Shaping a minibinder for the Gracilibacillus regulator YdeE

A tryptophan stands out on one helix of our target, with a loop of the binder draped against its broad ring. The target is YdeE from Gracilibacillus, a predicted transcriptional regulator with an AraC-type DNA-binding domain. Every structure and outcome here comes from computer modeling, with nothing measured.

The target sequence, possibly a single domain, is: MKKVKKDGFTAVGLIVKQDWEGLIREMPVKWDIFKNHVTEIENRKTNVMMDISLKQQHGIYTQFICAETDDHASVPNGMQMQKIPTHHYLHHLHHGSLVGIAETFGEMYQYGKDNGIELENMKIDIGYTIQGNETHHDLYIKITD

Our starting binder, 63 residues long, is: MTLAEAVRPIPDEELLEWLARLLSFIEDEEIRALTAEFIAQGEVTPERREEFIRRLDEIERRR

Structure prediction before any mutation:
Amino acid sequence: MKKVKKDGFTAVGLIVKQDWEGLIREMPVKWDIFKNHVTEIENRKTNVMMDISLKQQHGIYTQFICAETDDHASVPNGMQMQKIPTHHYLHHLHHGSLVGIAETFGEMYQYGKDNGIELENMKIDIGYTIQGNETHHDLYIKITD
Amino acid sequence: MTLAEAVRPIPDEELLEWLARLLSFIEDEEIRALTAEFIAQGEVTPERREEFIRRLDEIERRR
């Protein structure tokens, strides 16, 4: 696990803003929609997709299902563009299936506690593929400035 | 919509993955513990799925 500065970037995708029960209902549906339409985003910088936890406030989660683009990407109908600022993050490369990701994030938060690193709710999970055949995810948790 | 209702349409072969991805969002301690136990057992059978859904329904009815 390593502290890194990640430069700001632009992404295009779908927002899911729900309480936890709503996330269980909506995330599978919205991911399916996004995977079916991600190729409509012409200026994608990578072939992988991301799940960004933008914020959590009063039990409401704002998730951003997205792909990284340049600043001038066309935004397909029903999608939106977000600019993610430069931040410092705790970074870890998760190997293996998605089943272990919650445990890996839990270990990252514990690492922060053990090392005096104040971690926030904003998270970035990079590595999703259309086929679901990914073998690793780059995980980022925002460090308090 | 209840968590049991949200789970029903998820195919068996995707269920553990989705539950694992979303586990950290579950705020209800009893539901989170039940879900974590279900994930840890590793194999989804029709019988295990229906018992999981039944137990979710029971917890939510007590709310």

Each mutant is made from the working design, the best so far, and is set aside unless I say we keep it.

We begin with S to G at position 24, in the binder's second helix, where serine grazes target K123. Relative to the working design, this is predicted to strongly disfavor complex formation. No reliable pose emerges, perhaps because flexible glycine loosens the helix.

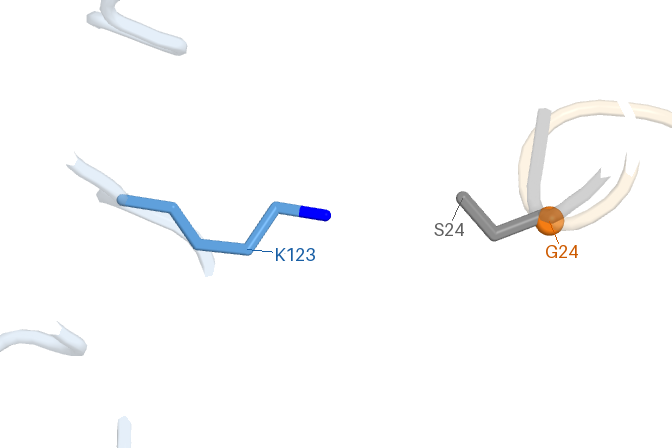
S to G at position 24, overlaid on the earlier pose near target K123, with the old side chain gray, the new orange and target residues blue. Here and below, any dashes link polar atoms that lie close in one sampled model; the description keeps to bonds found in a majority of the models.

Next is R to Y at position 21, on the same helix, where arginine lies against target W31, L98 and Y128. With this mutation, the modeled association improves greatly. Tyrosine retains those neighbors, adds target M27 and D51, and hydrogen bonds to W31 and D51. A ring with a polar tip probably suits this greasy but partly polar pocket. We keep it.

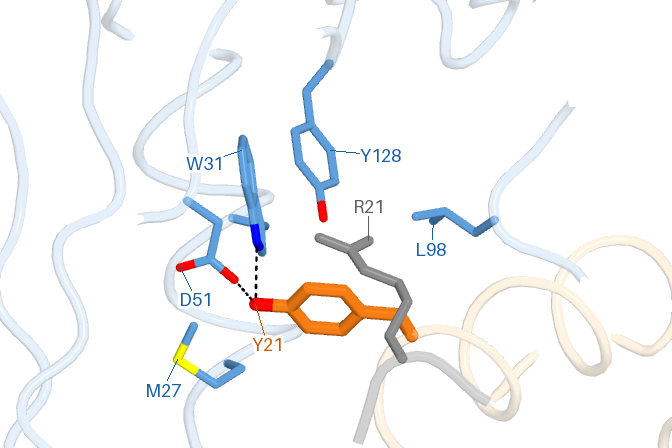
R to Y at position 21, among target M27, W31, D51, L98 and Y128.

Now we pair L to M at position 3 with F to L at position 25. The first-helix leucine touches target I24, and the second-helix phenylalanine meets target L23, Y61 and Q63. This mutant is predicted to bind far worse, and it finds no convincing placement. Losing the ring may matter, but the mutations cannot be separated.

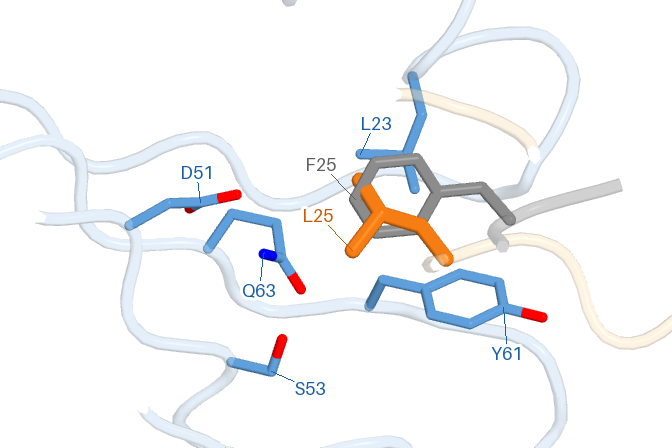
F to L at position 25, near target L23, Y61 and Q63.

Take E to I at position 17 with F to Y at position 25. The second-helix glutamate hydrogen bonds to target S97, and the phenylalanine sits as before. Together they appear to impair predicted binding severely. With no trustworthy pose, contacts cannot tell us why.

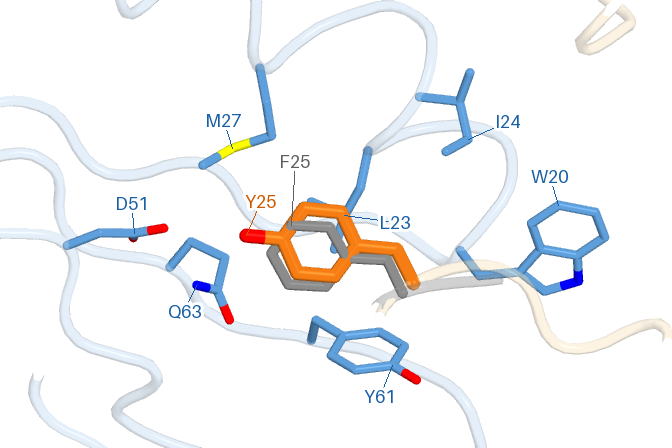
F to Y at position 25, overlaid on the earlier pose near target L23, Y61 and Q63.

Let's look at E to A at position 27, a loop glutamate that leans on target W20 and hydrogen bonds to Y61. The predicted call is much weaker binding. The complex becomes uncertain, plausibly because alanine offers neither the reach nor the hydrogen bond.

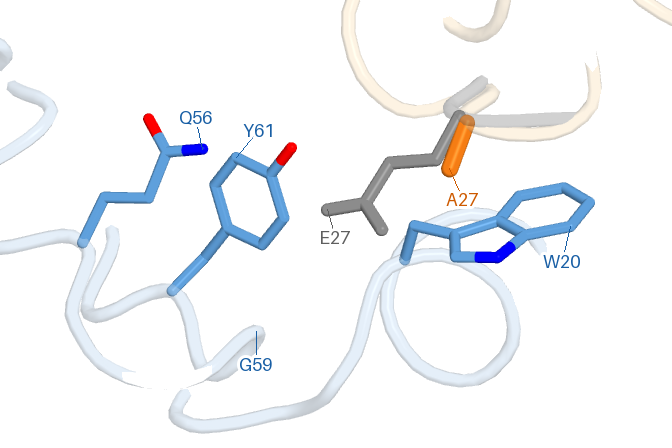
E to A at position 27, overlaid on the earlier pose near target W20 and Y61.

What about A to W at position 6, where a first-helix alanine just brushes target I24? Our model suggests that this greatly hinders recognition. Tryptophan rests on I24 and hydrogen bonds to its backbone, but binder M1, L3 and E17 lose their respective contacts with target R25, I24 and S97. Those losses may outweigh the gain here.

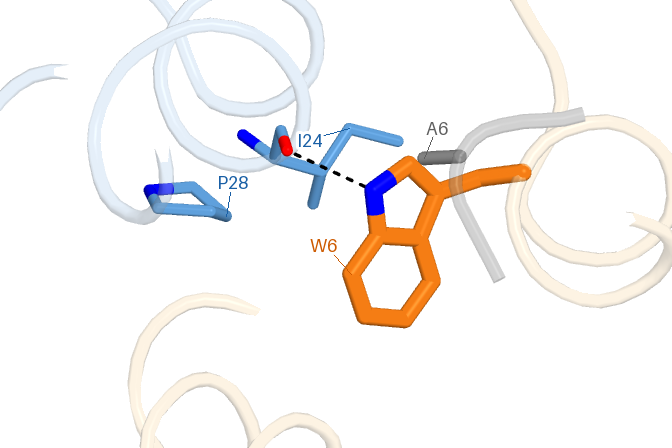
A to W at position 6, beside target I24 and P28.

We combine L to Y at position 23, a second-helix contact with target A102, and E to P at position 27, the contact with target W20 and Y61. Relative to the working design, the pair is predicted to disfavor complex formation. Tyrosine stays on A102 and proline on W20, but the hydrogen bond to Y61 disappears, which may contribute.

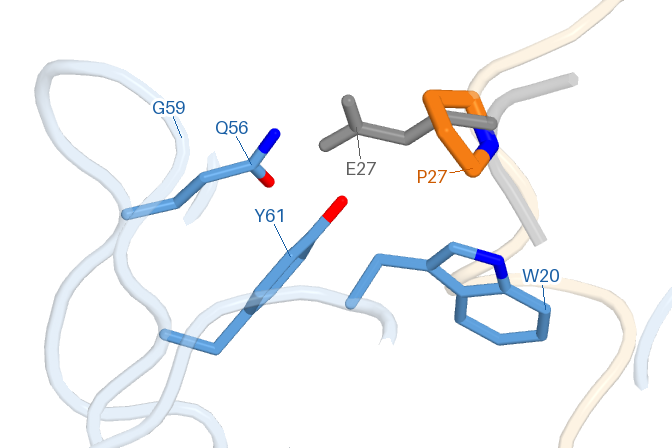
E to P at position 27, near target W20 and Y61.

Consider E to V at position 17 with W to Y at position 18. The glutamate bonds to target S97, while the tryptophan covers target P28 and W31. The computed association deteriorates sharply, leaving no dependable pose. A smaller ring, or valine's poor fit in helices, could be responsible.

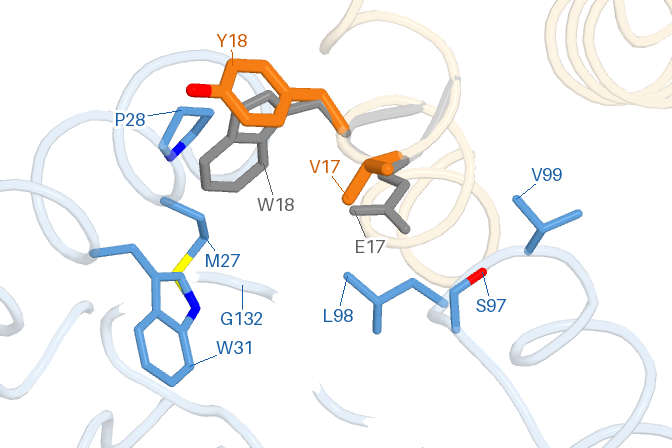
E to V at position 17 and W to Y at position 18, overlaid on the earlier pose near target P28, W31 and S97.

Here is F to P at position 25 with E to S at position 27, replacing residues that between them touch target W20, L23, Y61 and Q63. This mutant is expected to bind much worse. The binder shifts: proline meets target W20, L23 and Q63, while serine hydrogen bonds to target Q56 and K123. Neither holds Y61, and proline may distort the helix end.

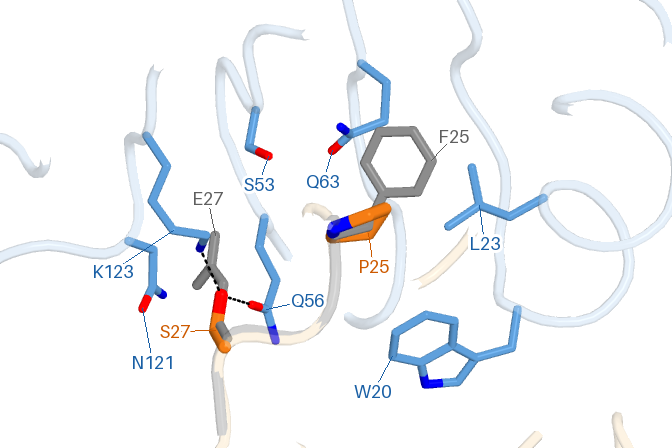
F to P at position 25 and E to S at position 27, with the old binder overlaid on the new pose, near target W20, Q56, Q63 and K123.

Now A to W at position 6 comes with E to Y at position 17. The alanine skims target I24, and the glutamate bonds to target S97. The pair appears to improve predicted binding. Tryptophan bonds to the I24 backbone and reaches target P28, while tyrosine lies along target L98, G132 and E134, hydrogen bonding to E134. Since the tryptophan alone fares badly, the tyrosine seems to make the difference, probably through its wider reach. We keep both.

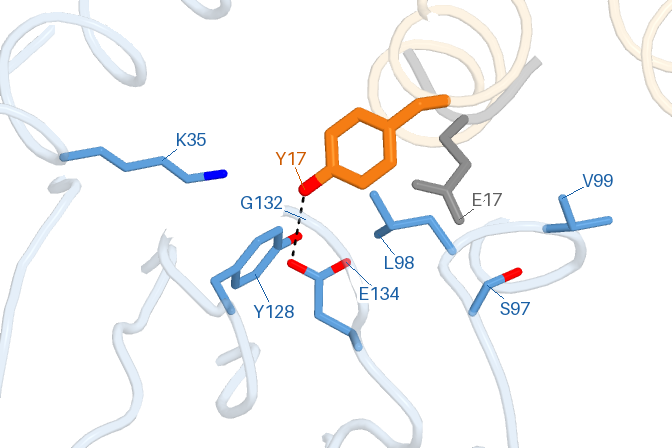
E to Y at position 17, near target S97, L98, G132 and E134.

In the third helix we try I to K at position 31 and I to A at position 39. The former isoleucine grazes target W20, and the latter rests on target V99. The prediction is a large loss of binding. No clear pose remains, possibly because these greasy side chains support the binder's fold as well as its interface.

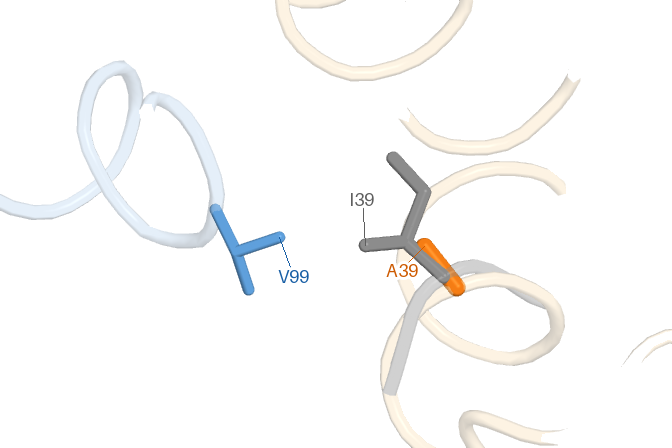
I to A at position 39, overlaid on the earlier pose beside target V99.

Next come Y to F at position 21 and I to Y at position 26. The tyrosine bonds to target W31 and D51, and the loop isoleucine touches target W20. Our model suggests that recognition suffers badly, and it cannot place the binder securely. Phenylalanine lacks the bonding hydroxyl, though extra bulk in the loop could also hurt.

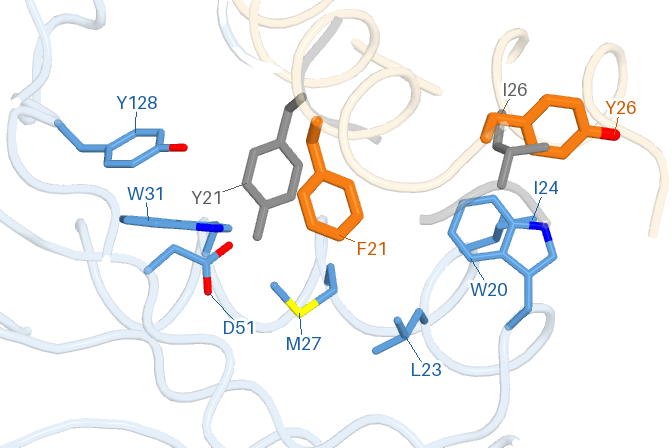
Y to F at position 21 and I to Y at position 26, near target W20, W31 and D51.

We turn to L to Q at position 23 and D to T at position 28, which contact target A102 and W20, respectively. Relative to the working design, predicted complex formation seems about unchanged. Glutamine still meets A102, while threonine only brushes W20, suggesting some tolerance at both positions.

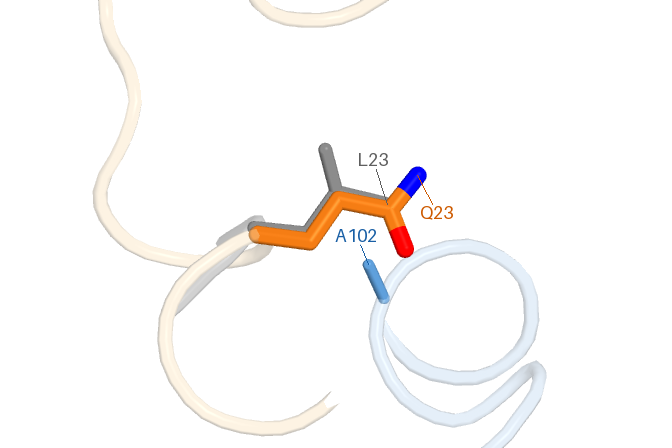
L to Q at position 23, beside target A102.

Take Y to M at position 17 with L to F at position 22. The tyrosine spans target L98, G132 and E134, and the second-helix leucine touches target I24 and P28. With these mutations, the modeled association deteriorates. Methionine retains only L98. Phenylalanine adds target W20, L23 and M27, but binder Y21 no longer nestles against target W31, nor binder E27 against W20. The larger ring may crowd its neighbors, though either mutation could be at fault.

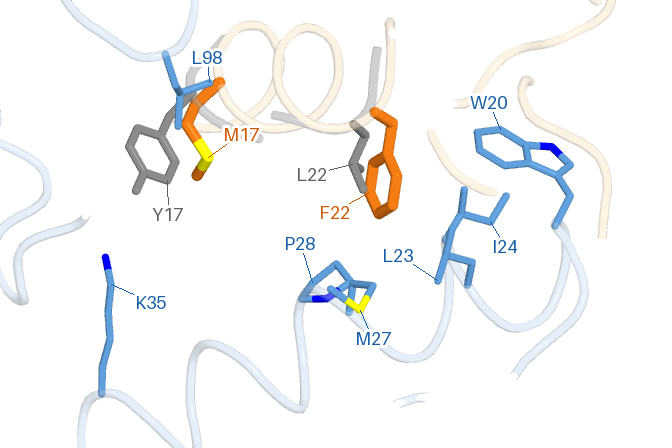
Y to M at position 17 and L to F at position 22, near target W20, I24, P28 and L98.

Consider L to K at position 23, the leucine on target A102. This mutant is predicted to bind about as well. Lysine keeps that contact and forms a salt bridge with target E103, perhaps worth little because water competes for the charges.

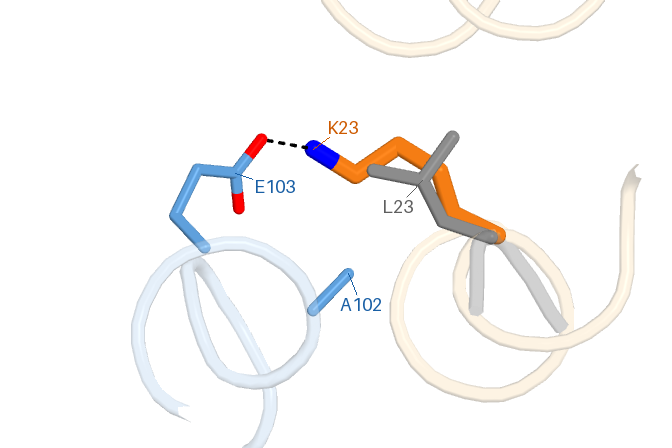
L to K at position 23, beside target A102 and E103.

Now try E to F at position 27, the glutamate engaging target W20 and Y61. This appears to impair computed binding greatly. Phenylalanine finds no lasting partner, and binder D28 also slips off W20. As with the other replacements here, losing the bond to Y61 is a likely cost.

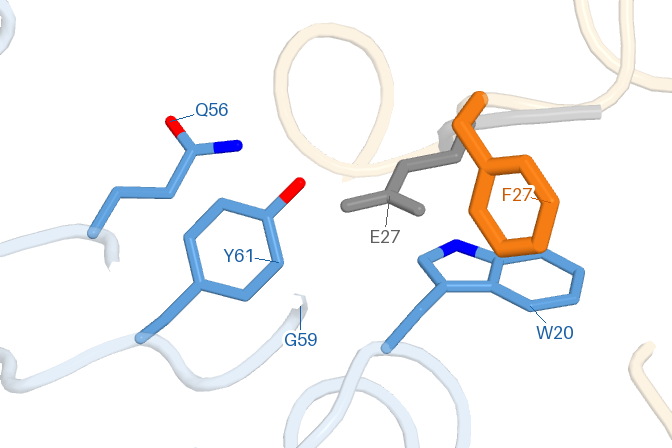
E to F at position 27, near target W20 and Y61.

Let's look at E to R at position 14, a second-helix glutamate without a consistent target contact. The predicted call is essentially no change in binding. Arginine forms a salt bridge with target D32, but a charge pair at the rim apparently adds little.

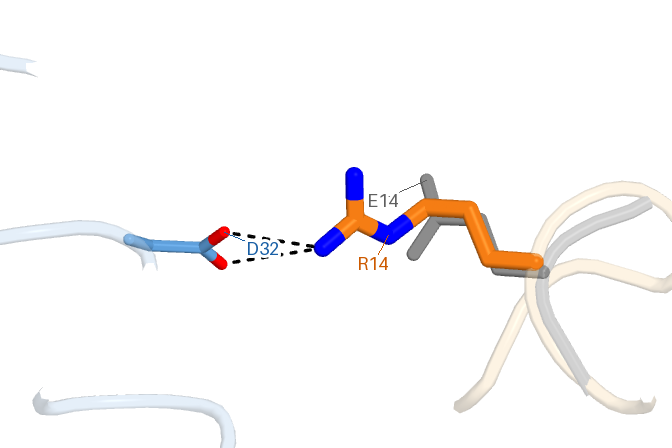
E to R at position 14, beside target D32.

The best design overall carries A to W at position 6, E to Y at position 17 and R to Y at position 21. It has a confidently modeled interface and is predicted to bind far better than the start.

Its sequence is: MTLAEWVRPIPDEELLYWLAYLLSFIEDEEIRALTAEFIAQGEVTPERREEFIRRLDEIERRR

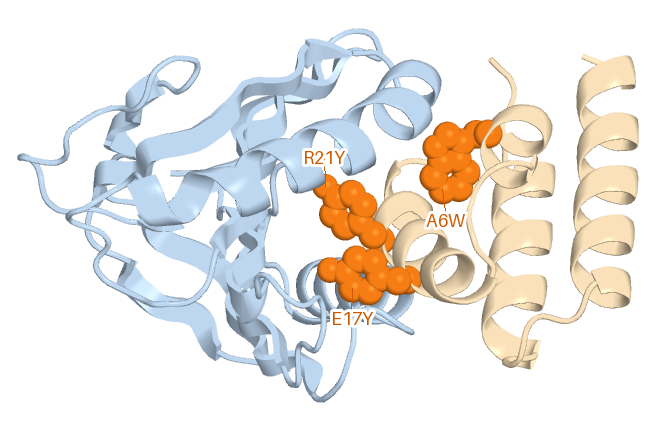
The whole final complex, with the target pale blue, the binder pale orange and side chains that differ from the start as orange spheres.

So what does this target want? The predictions favor aromatic rings with polar tips on the second helix: binder Y21 bonding to target W31 and D51, and binder Y17 reaching target L98 and E134. In the loop, they favor glutamate at position 27, against target W20 and Y61. Binder W18, L22, F25, I26 and I39 supply hydrophobic contacts that seem worth preserving, though the evidence comes only from paired mutations.

Binder position 23 tolerates long polar side chains, and added salt bridges at the rim bring no clear predicted gain. The models argue against glycine at position 24, against tryptophan at position 6 without tyrosine at 17, and against giving up the glutamate at 27.